# Nanobody design review: a Methylopila deaminase-reductase domain protein

The target is a bacterial bifunctional deaminase-reductase C-terminal domain-containing protein from Methylopila.

Target sequence: MPHIIYYAATSLDGRLAGPGDALAFLEALADPESYGDDAFEPFFDTVDAIVMGAKTFAVLQAAILADEADGWPYGDRRTIVMTRKDRIAPMAGAEVEAFAGTPRELAEALDAAGSGRVWLAGGGRLAGAFFDDDLVDEIVLTLVPTILGEGPALAEGSGIPLRDFGLKGATQGANSVALRYVRLR

Starting nanobody, numbered sequentially along the chain: EVQLVESGGGLVQAGGSLRLSCAASGFTVSLKNVTWYRQAPGKEREWVAAIIQPVYIFYADSVKGRFTISRDNSKNTVYLQMNSLKPEDTAVYYCNVRYYDSSGNRQNYWGQGTQVTVSS

Predicted structure:
Amino acid sequence: MPHIIYYAATSLDGRLAGPGDALAFLEALADPESYGDDAFEPFFDTVDAIVMGAKTFAVLQAAILADEADGWPYGDRRTIVMTRKDRIAPMAGAEVEAFAGTPRELAEALDAAGSGRVWLAGGGRLAGAFFDDDLVDEIVLTLVPTILGEGPALAEGSGIPLRDFGLKGATQGANSVALRYVRLR
Amino acid sequence: EVQLVESGGGLVQAGGSLRLSCAASGFTVSLKNVTWYRQAPGKEREWVAAIIQPVYIFYADSVKGRFTISRDNSKNTVYLQMNSLKPEDTAVYYCNVRYYDSSGNRQNYWGQGTQVTVSS
């Protein structure tokens, strides 16, 4: 089975975004003197495949198309979009494919393909489904120093069983903390 | 080794435009947070625009609507298009990347800066 890492940033009250998927709270990241230093690339260098929900993909795609930035940021990393649709809109330079099955079915397919380390990029409903099936081995969470009050939660769903995680690291920035939790089985 | 090289500064009249470049080597710009800073004589260095991995863009209030940050991943380069320039925009402009490496060591890289002078 692949090692699945939920790598995300949230507000202090556990929101991935503001109401209407607003990302303005991430402005704190623009000044590392105020927020702290980024550690994404060393994590990303270990990733064999990326998994995200259709809404997360659509938000990312819209941001790329609105920007003068050159296309897809993740190069040839295999990206799976969890969706019931037969296909998804292509992104130039991206290795993106649709998957209509369950989180468990995807994990089995990734294992069969030899994908050892998988980044679960979100959002909260997809993450909730992965937690419900006990598929998440590691959480890396950056707390952005604000309260949103509303917006999509880190993990969403009803009846998600209790899942215990052990703290393995904490990195304090200027006004942020990055936490690493590993699943206790 | 990480390097950042700014270019494109110069002298321009108020209302004019300039485009700055930050050419990066030793890291992948799309996987890092890259921030443009400026420092006017006698002032503290302040951020003006940032592109937060993977694609999220933010501006300081003083430059919103006038400055545009962009990125060309194929050239590993970040740009700052500065329009409607004002004398108050006169500064040395720097690009910056700061991060923890795979060993947990803090890295902080600045370019040498490029001078922008806006005459009234």

Every structure and binding effect described here is computed, and none is measured.

## Y100Q

Y100Q, in CDR3, leaves predicted binding about the same. The binder's Tyr100 rests against target Asp37 and Thr171, whereas glutamine touches Ala39. Both make a backbone-to-backbone hydrogen bond with target Asp38, which needs no particular side chain and may explain the tolerance. The starting design remains the baseline.

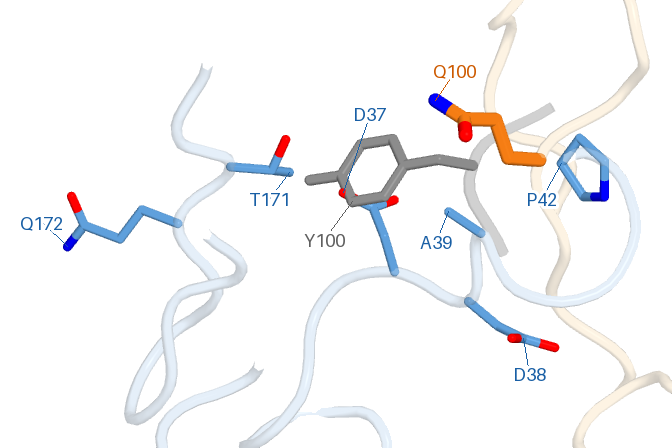
Y100Q near target Asp37, Asp38, Ala39 and Thr171, with the old side chain gray, the new one orange and target residues blue. Dashes in these pictures mark polar contacts in a single prediction; some don't hold up in repeat predictions, and the text doesn't count them.

## I52L/F58L/G104N

I52L/F58L/G104N is predicted to bind better. The pose shifts, and CDR2 residue 52 moves from target Leu29 and Ala30 to Pro32 and Tyr35, whose rings suit a nonpolar partner. The binder's Leu58 keeps target Leu26 but gives up Ala24 and Glu27, while CDR3 residue 104 has no lasting contact before or after. New hydrogen bonds join binder Tyr37 to target Glu33, and the binder's Gln53 backbone to target Tyr35. No single mutation can take the credit, and all three enter the baseline.

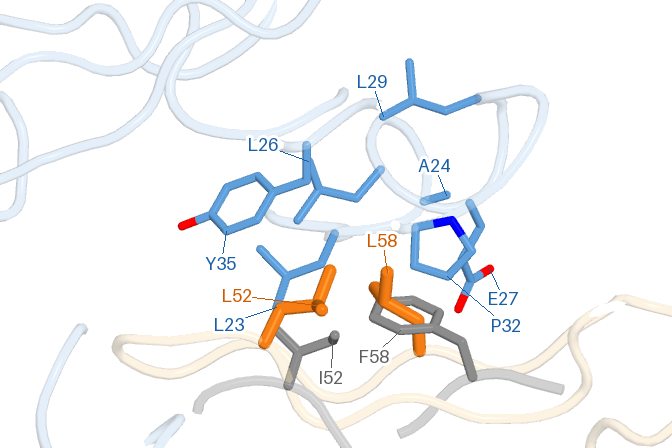
I52L and F58L beside target Leu26, Glu27, Leu29, Pro32 and Tyr35.

## Y56D/L58V/Y59H

With Y56D/L58V/Y59H in CDR2, computed binding goes down sharply. No reliable complex emerges, so only the old contacts offer clues. The binder's Tyr56 lies against target Leu23, Leu26 and Tyr35, its Leu58 also meets Leu26, and its Tyr59 has no stable contact. Placing a carboxylate on this nonpolar patch is a plausible cost, though the mutations are not separated.

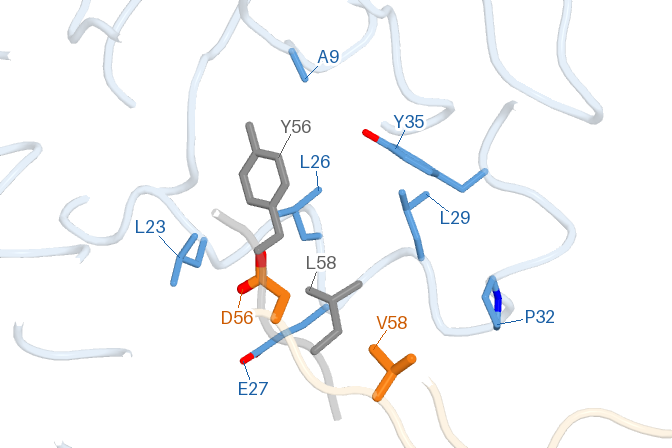
Y56D and L58V with target Leu23, Leu26 and Tyr35.

## P54M

P54M ranks far below the baseline and yields no dependable pose. In the baseline, CDR2 Pro54 sits against target Phe40 and Trp119, and its backbone hydrogen-bonds to Tyr74. Methionine is also nonpolar, which suggests that proline's compact shape or its restraint of the loop is what matters.

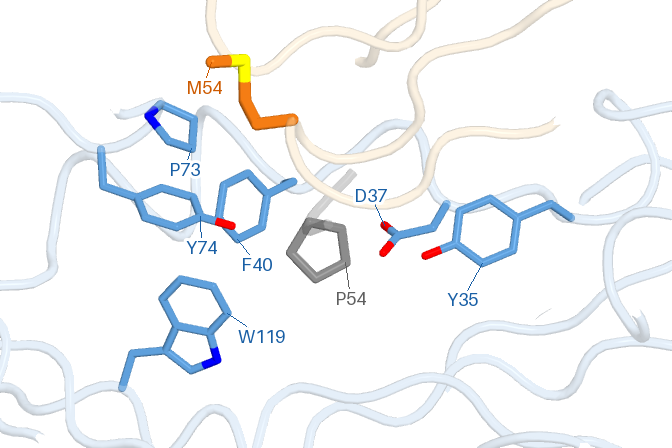
P54M, laid onto the earlier design's pose, near target Phe40, Tyr74 and Trp119.

## Y99I

Y99I is expected to reduce affinity greatly. CDR3 Tyr99 only grazes target Asp38 and Glu41, and isoleucine makes no persistent contact. Elsewhere, binder Leu52 loses target Pro32, and binder Pro54 trades Phe40 and its hydrogen bond to Tyr74 for Leu60 and Pro73. The small direct loss hardly explains the result, so tyrosine may help shape the binder's loops.

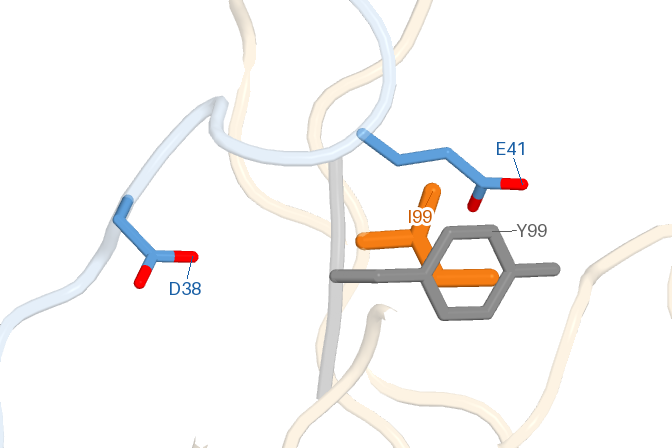
Y99I next to target Asp38 and Glu41.

## N33K/L52I/Y100V

N33K/L52I/Y100V is predicted to weaken binding. CDR1 Asn33 hydrogen-bonds to target Asp38 and the Asp37 backbone. Lysine, despite its positive charge, leaves these acidic residues for the Pro32 backbone. The binder's Ile52 only brushes target Pro32 and Tyr35, while its Val100 keeps the tyrosine's contacts and adds Pro42. The losses at 33 and 52 look the likelier causes, but neither is isolated.

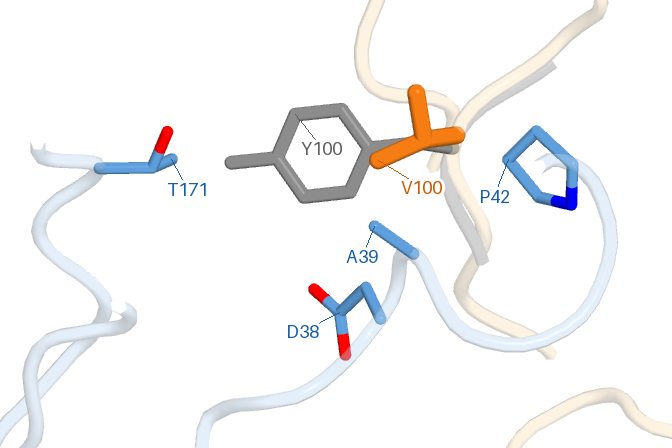
Y100V alongside target Asp38, Ala39 and Pro42.

## L31N/V55F/L58F

The L31N/V55F/L58F design is predicted to bind far worse, and its placement is uncertain. In the baseline, CDR1 Leu31 nestles among target Phe40, Glu41, Phe44 and Tyr74, a largely aromatic site that probably suits asparagine poorly. The new phenylalanines may also crowd target Leu60 and Leu26, the respective partners of binder Val55 and Leu58.

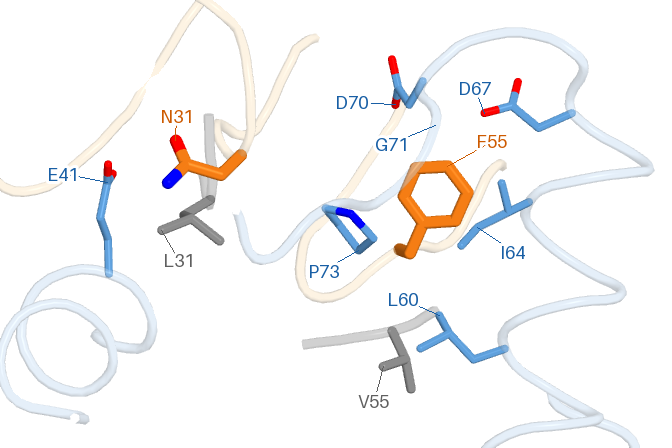
L31N and V55F with target Glu41, Leu60, Ile64 and Pro73.

## Y99L

Y99L sends computed binding steeply down, leaving no trustworthy pose. Leucine, like isoleucine, cannot stand in for the binder's Tyr99. The tyrosine's faint contacts with target Asp38 and Glu41 do not account for this, which supports the inference that its ring or hydroxyl has a structural role.

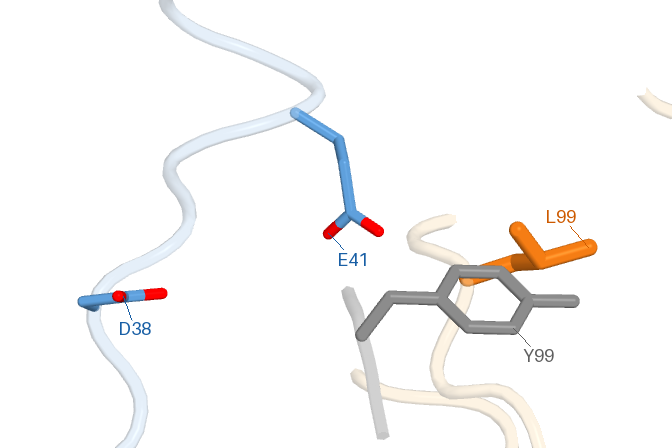
Y99L near target Asp38 and Glu41.

## N33D/Y56F

N33D/Y56F ranks much lower, and the complex cannot be modelled with confidence. Aspartate puts a negative charge where binder Asn33 hydrogen-bonds to target Asp37 and Asp38, so repulsion is plausible. The binder's Phe56 retains the ring that meets target Leu23, Leu26 and Tyr35, but losing the hydroxyl could also contribute.

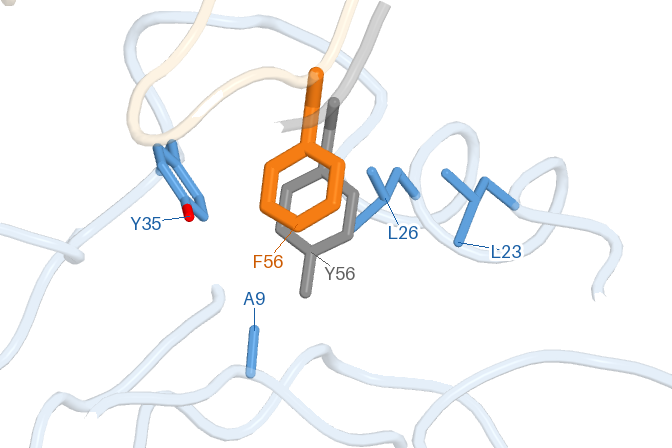
Y56F among target Leu23, Leu26 and Tyr35.

## T35V/L58P

T35V/L58P is expected to reduce affinity. CDR1 residue 35 loses its light touch on target Pro32, and proline at binder position 58 no longer reaches target Leu26. The hydrogen bond from binder Gln53 to target Tyr35 also goes, as does a salt bridge from binder Lys64 to target Glu27. Proline lacks a backbone NH and may disturb the local strand.

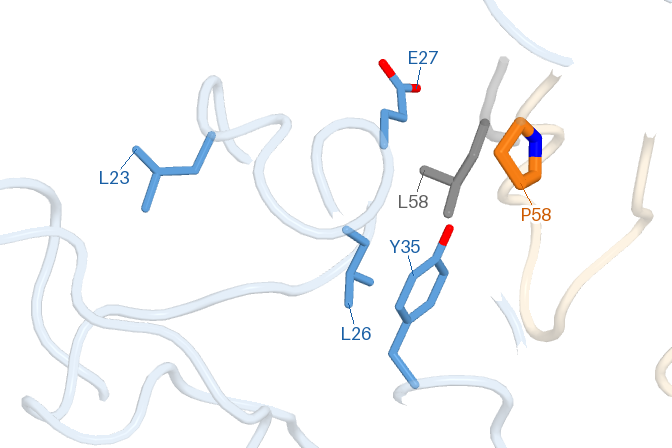
L58P beside target Leu23, Leu26, Glu27 and Tyr35.

## L58R/Y59F

Computed binding goes down with L58R/Y59F. The binder's Arg58 keeps contact with target Leu26, hydrogen-bonds to its backbone and reaches Glu27, while residue 59 still has no regular partner. Binder Thr28 gains hydrogen bonds to target Glu41. Losses in CDR2 may outweigh these gains: Gln53 gives up its bond to target Tyr35, and Pro54 loses target Phe40 and its bond to Tyr74.

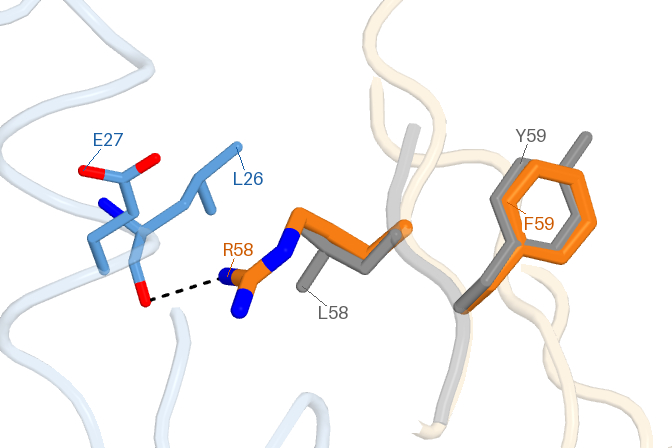
L58R/Y59F near target Leu26 and Glu27, with the old binder laid onto the new pose.

## V34A/L58F

V34A/L58F is predicted to bind worse. Restoring binder Phe58 recovers contact with target Glu27, but the pose moves, separating binder Leu31 from target Phe40 and breaking the hydrogen bond between binder Tyr37 and target Glu33. CDR1 residue 34 does not engage the target in either form, so any effect of shrinking it is probably indirect. The baseline is still I52L/F58L/G104N.

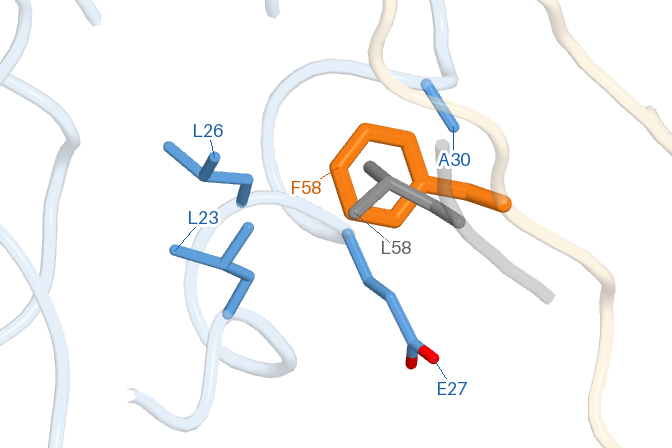
L58F with target Leu26, Glu27 and Ala30.

## K32N

K32N is predicted to strengthen binding greatly. In CDR1, the lysine's salt bridge to target Glu41 becomes a hydrogen bond from asparagine. Binder Thr28 gains hydrogen bonds to the same glutamate and binder Ser30 settles against target Pro73, although binder Pro54 loses Phe40, Trp119 and its bond to Tyr74. The shorter side chain may let CDR1 sit closer, but L58R/Y59F shows the same Thr28 and Ser30 gains, so they are not a full explanation. K32N joins the baseline.

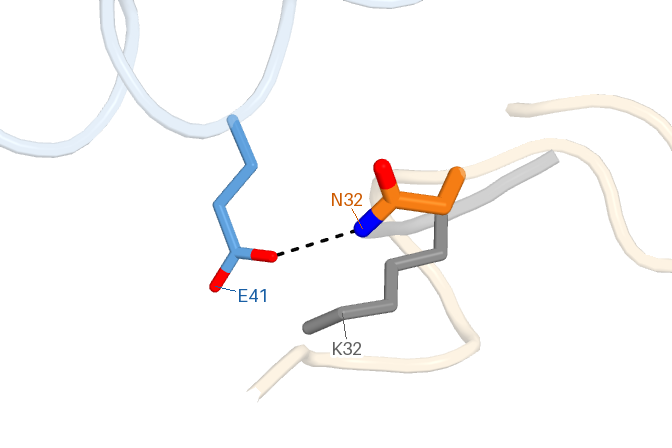
K32N beside target Glu41.

## L31G

L31G ranks far lower than the new baseline, with no credible bound arrangement. Glycine removes the binder side chain that lies among target Phe40, Glu41, Phe44 and Tyr74. It probably leaves that site empty and also loosens CDR1.

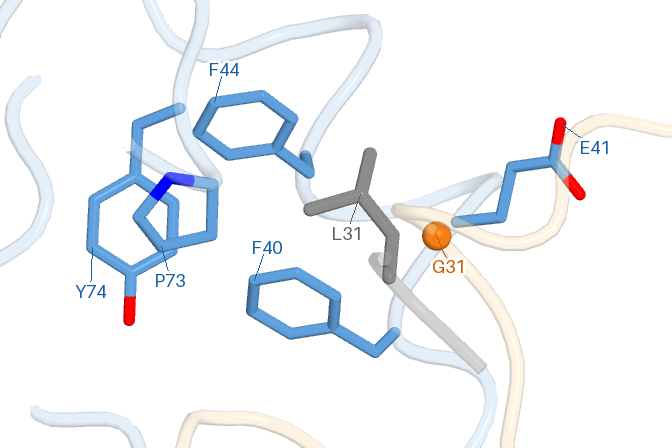
L31G amid target Phe40, Glu41, Phe44 and Tyr74.

## V34P/L52M

V34P/L52M is expected to enhance affinity. The binder's Leu52 contacts target Tyr35 in this baseline, whereas the flexible methionine lies against Pro32. Binder Pro34, like the valine, has no sustained target contact, but neighbouring Asn33 regains hydrogen bonds to target Asp38 and the Asp37 backbone. Binder Arg98 also bonds to the target's Pro32 backbone. Proline may help orient Asn33, though its effect cannot be separated from methionine's. Both mutations are carried forward.

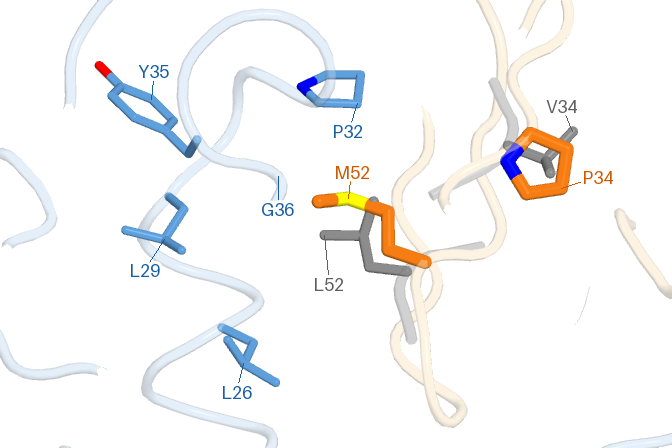
V34P and L52M near target Leu29, Pro32, Tyr35 and Gly36.

## L31V

L31V is predicted to bind much worse. Valine touches the same target residues as leucine, namely Phe40, Glu41, Phe44 and Tyr74, while binder Asn33 loses its hydrogen bond to target Asp38. These contacts explain little of so large a drop. Taken with L31G, the result suggests that the site needs leucine's reach and shape.

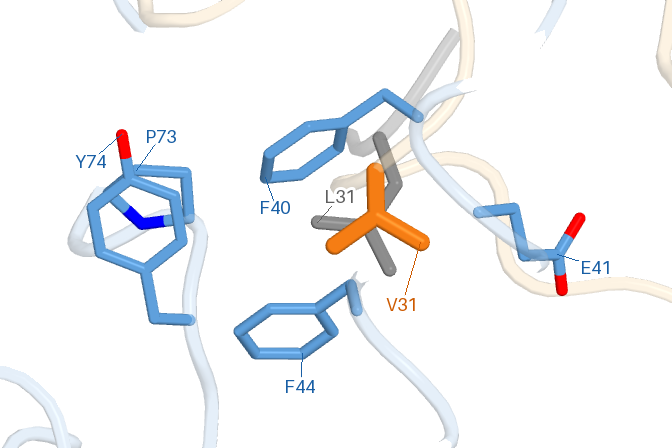
L31V among target Phe40, Glu41, Phe44 and Tyr74.

## S30I/Y100E

With S30I/Y100E, computed binding falls a long way. In CDR1, isoleucine loses Ser30's hydrogen bond to the target's Pro73 backbone and only skims that residue. In CDR3, Tyr100 rests on target Asp38 and Ala39, whereas glutamate makes marginal contact with Ala39 and Pro42. Binder Asn33 also loses its bond to Asp38. Either the missing serine hydroxyl or the added charge beside an acidic loop could be responsible.

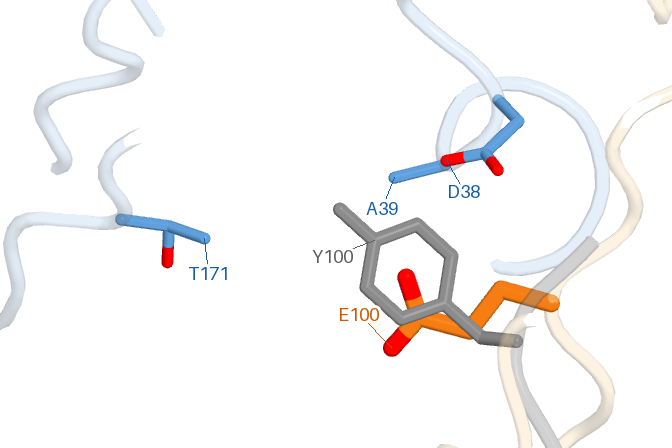
Y100E near target Asp38, Ala39 and Thr171.

## K32N/V34P/I52M/F58L/G104N

The best design overall is the baseline reached with V34P/L52M. It carries K32N/V34P/I52M/F58L/G104N relative to the start, is predicted to bind far better, and has a confidently modelled interface.

Final sequence: EVQLVESGGGLVQAGGSLRLSCAASGFTVSLNNPTWYRQAPGKEREWVAAIMQPVYILYADSVKGRFTISRDNSKNTVYLQMNSLKPEDTAVYYCNVRYYDSSNNRQNYWGQGTQVTVSS

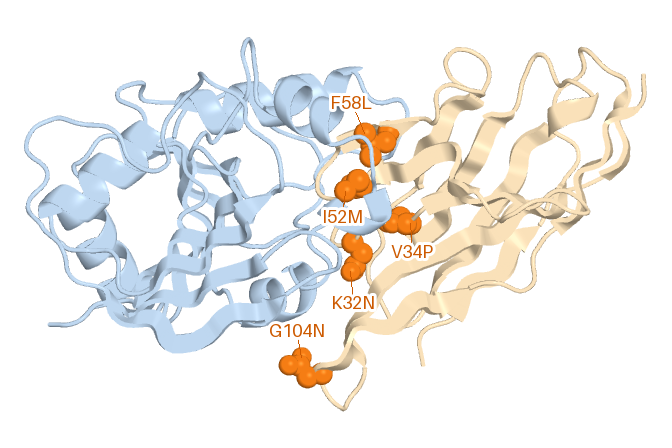
The final complex, with the target pale blue, the binder pale orange and side chains that differ from the start as orange spheres.

## What this target wants from a binder

The predictions favor a nonpolar anchor in CDR1 with small, neutral hydrogen-bonding residues around it. Binder Leu31 occupies the site formed by target Phe40, Phe44 and Tyr74. Binder Thr28 and Asn32 engage target Glu41, Ser30 meets the target's Pro73 backbone, and Asn33 holds target Asp37 and Asp38. Single mutations directly support leucine at 31 and asparagine over lysine at 32.

In CDR2, they favor compact Pro54 against target Leu60, Pro73 and Tyr74. They also favor Met52 and Leu58 by target Pro32, Val55 by target Leu60, and Tyr56 by target Leu26 and Glu27, although these preferences, like that for Pro34 in CDR1, rest on combined mutations. In CDR3, Tyr99 is worth keeping despite its scant contact, while position 100 tolerates glutamine in the starting design. Binder Arg98 and Arg106 form salt bridges with target Asp38 but remain untested.

The predictions argue against shortening Leu31, putting methionine at 54 or making Tyr99 aliphatic. Less directly, they disfavor acidic residues at binder positions 33, 56 and 100, all near acidic target residues. Positive charge is no automatic remedy, since the designs carrying Lys33 or Arg58 also rank lower.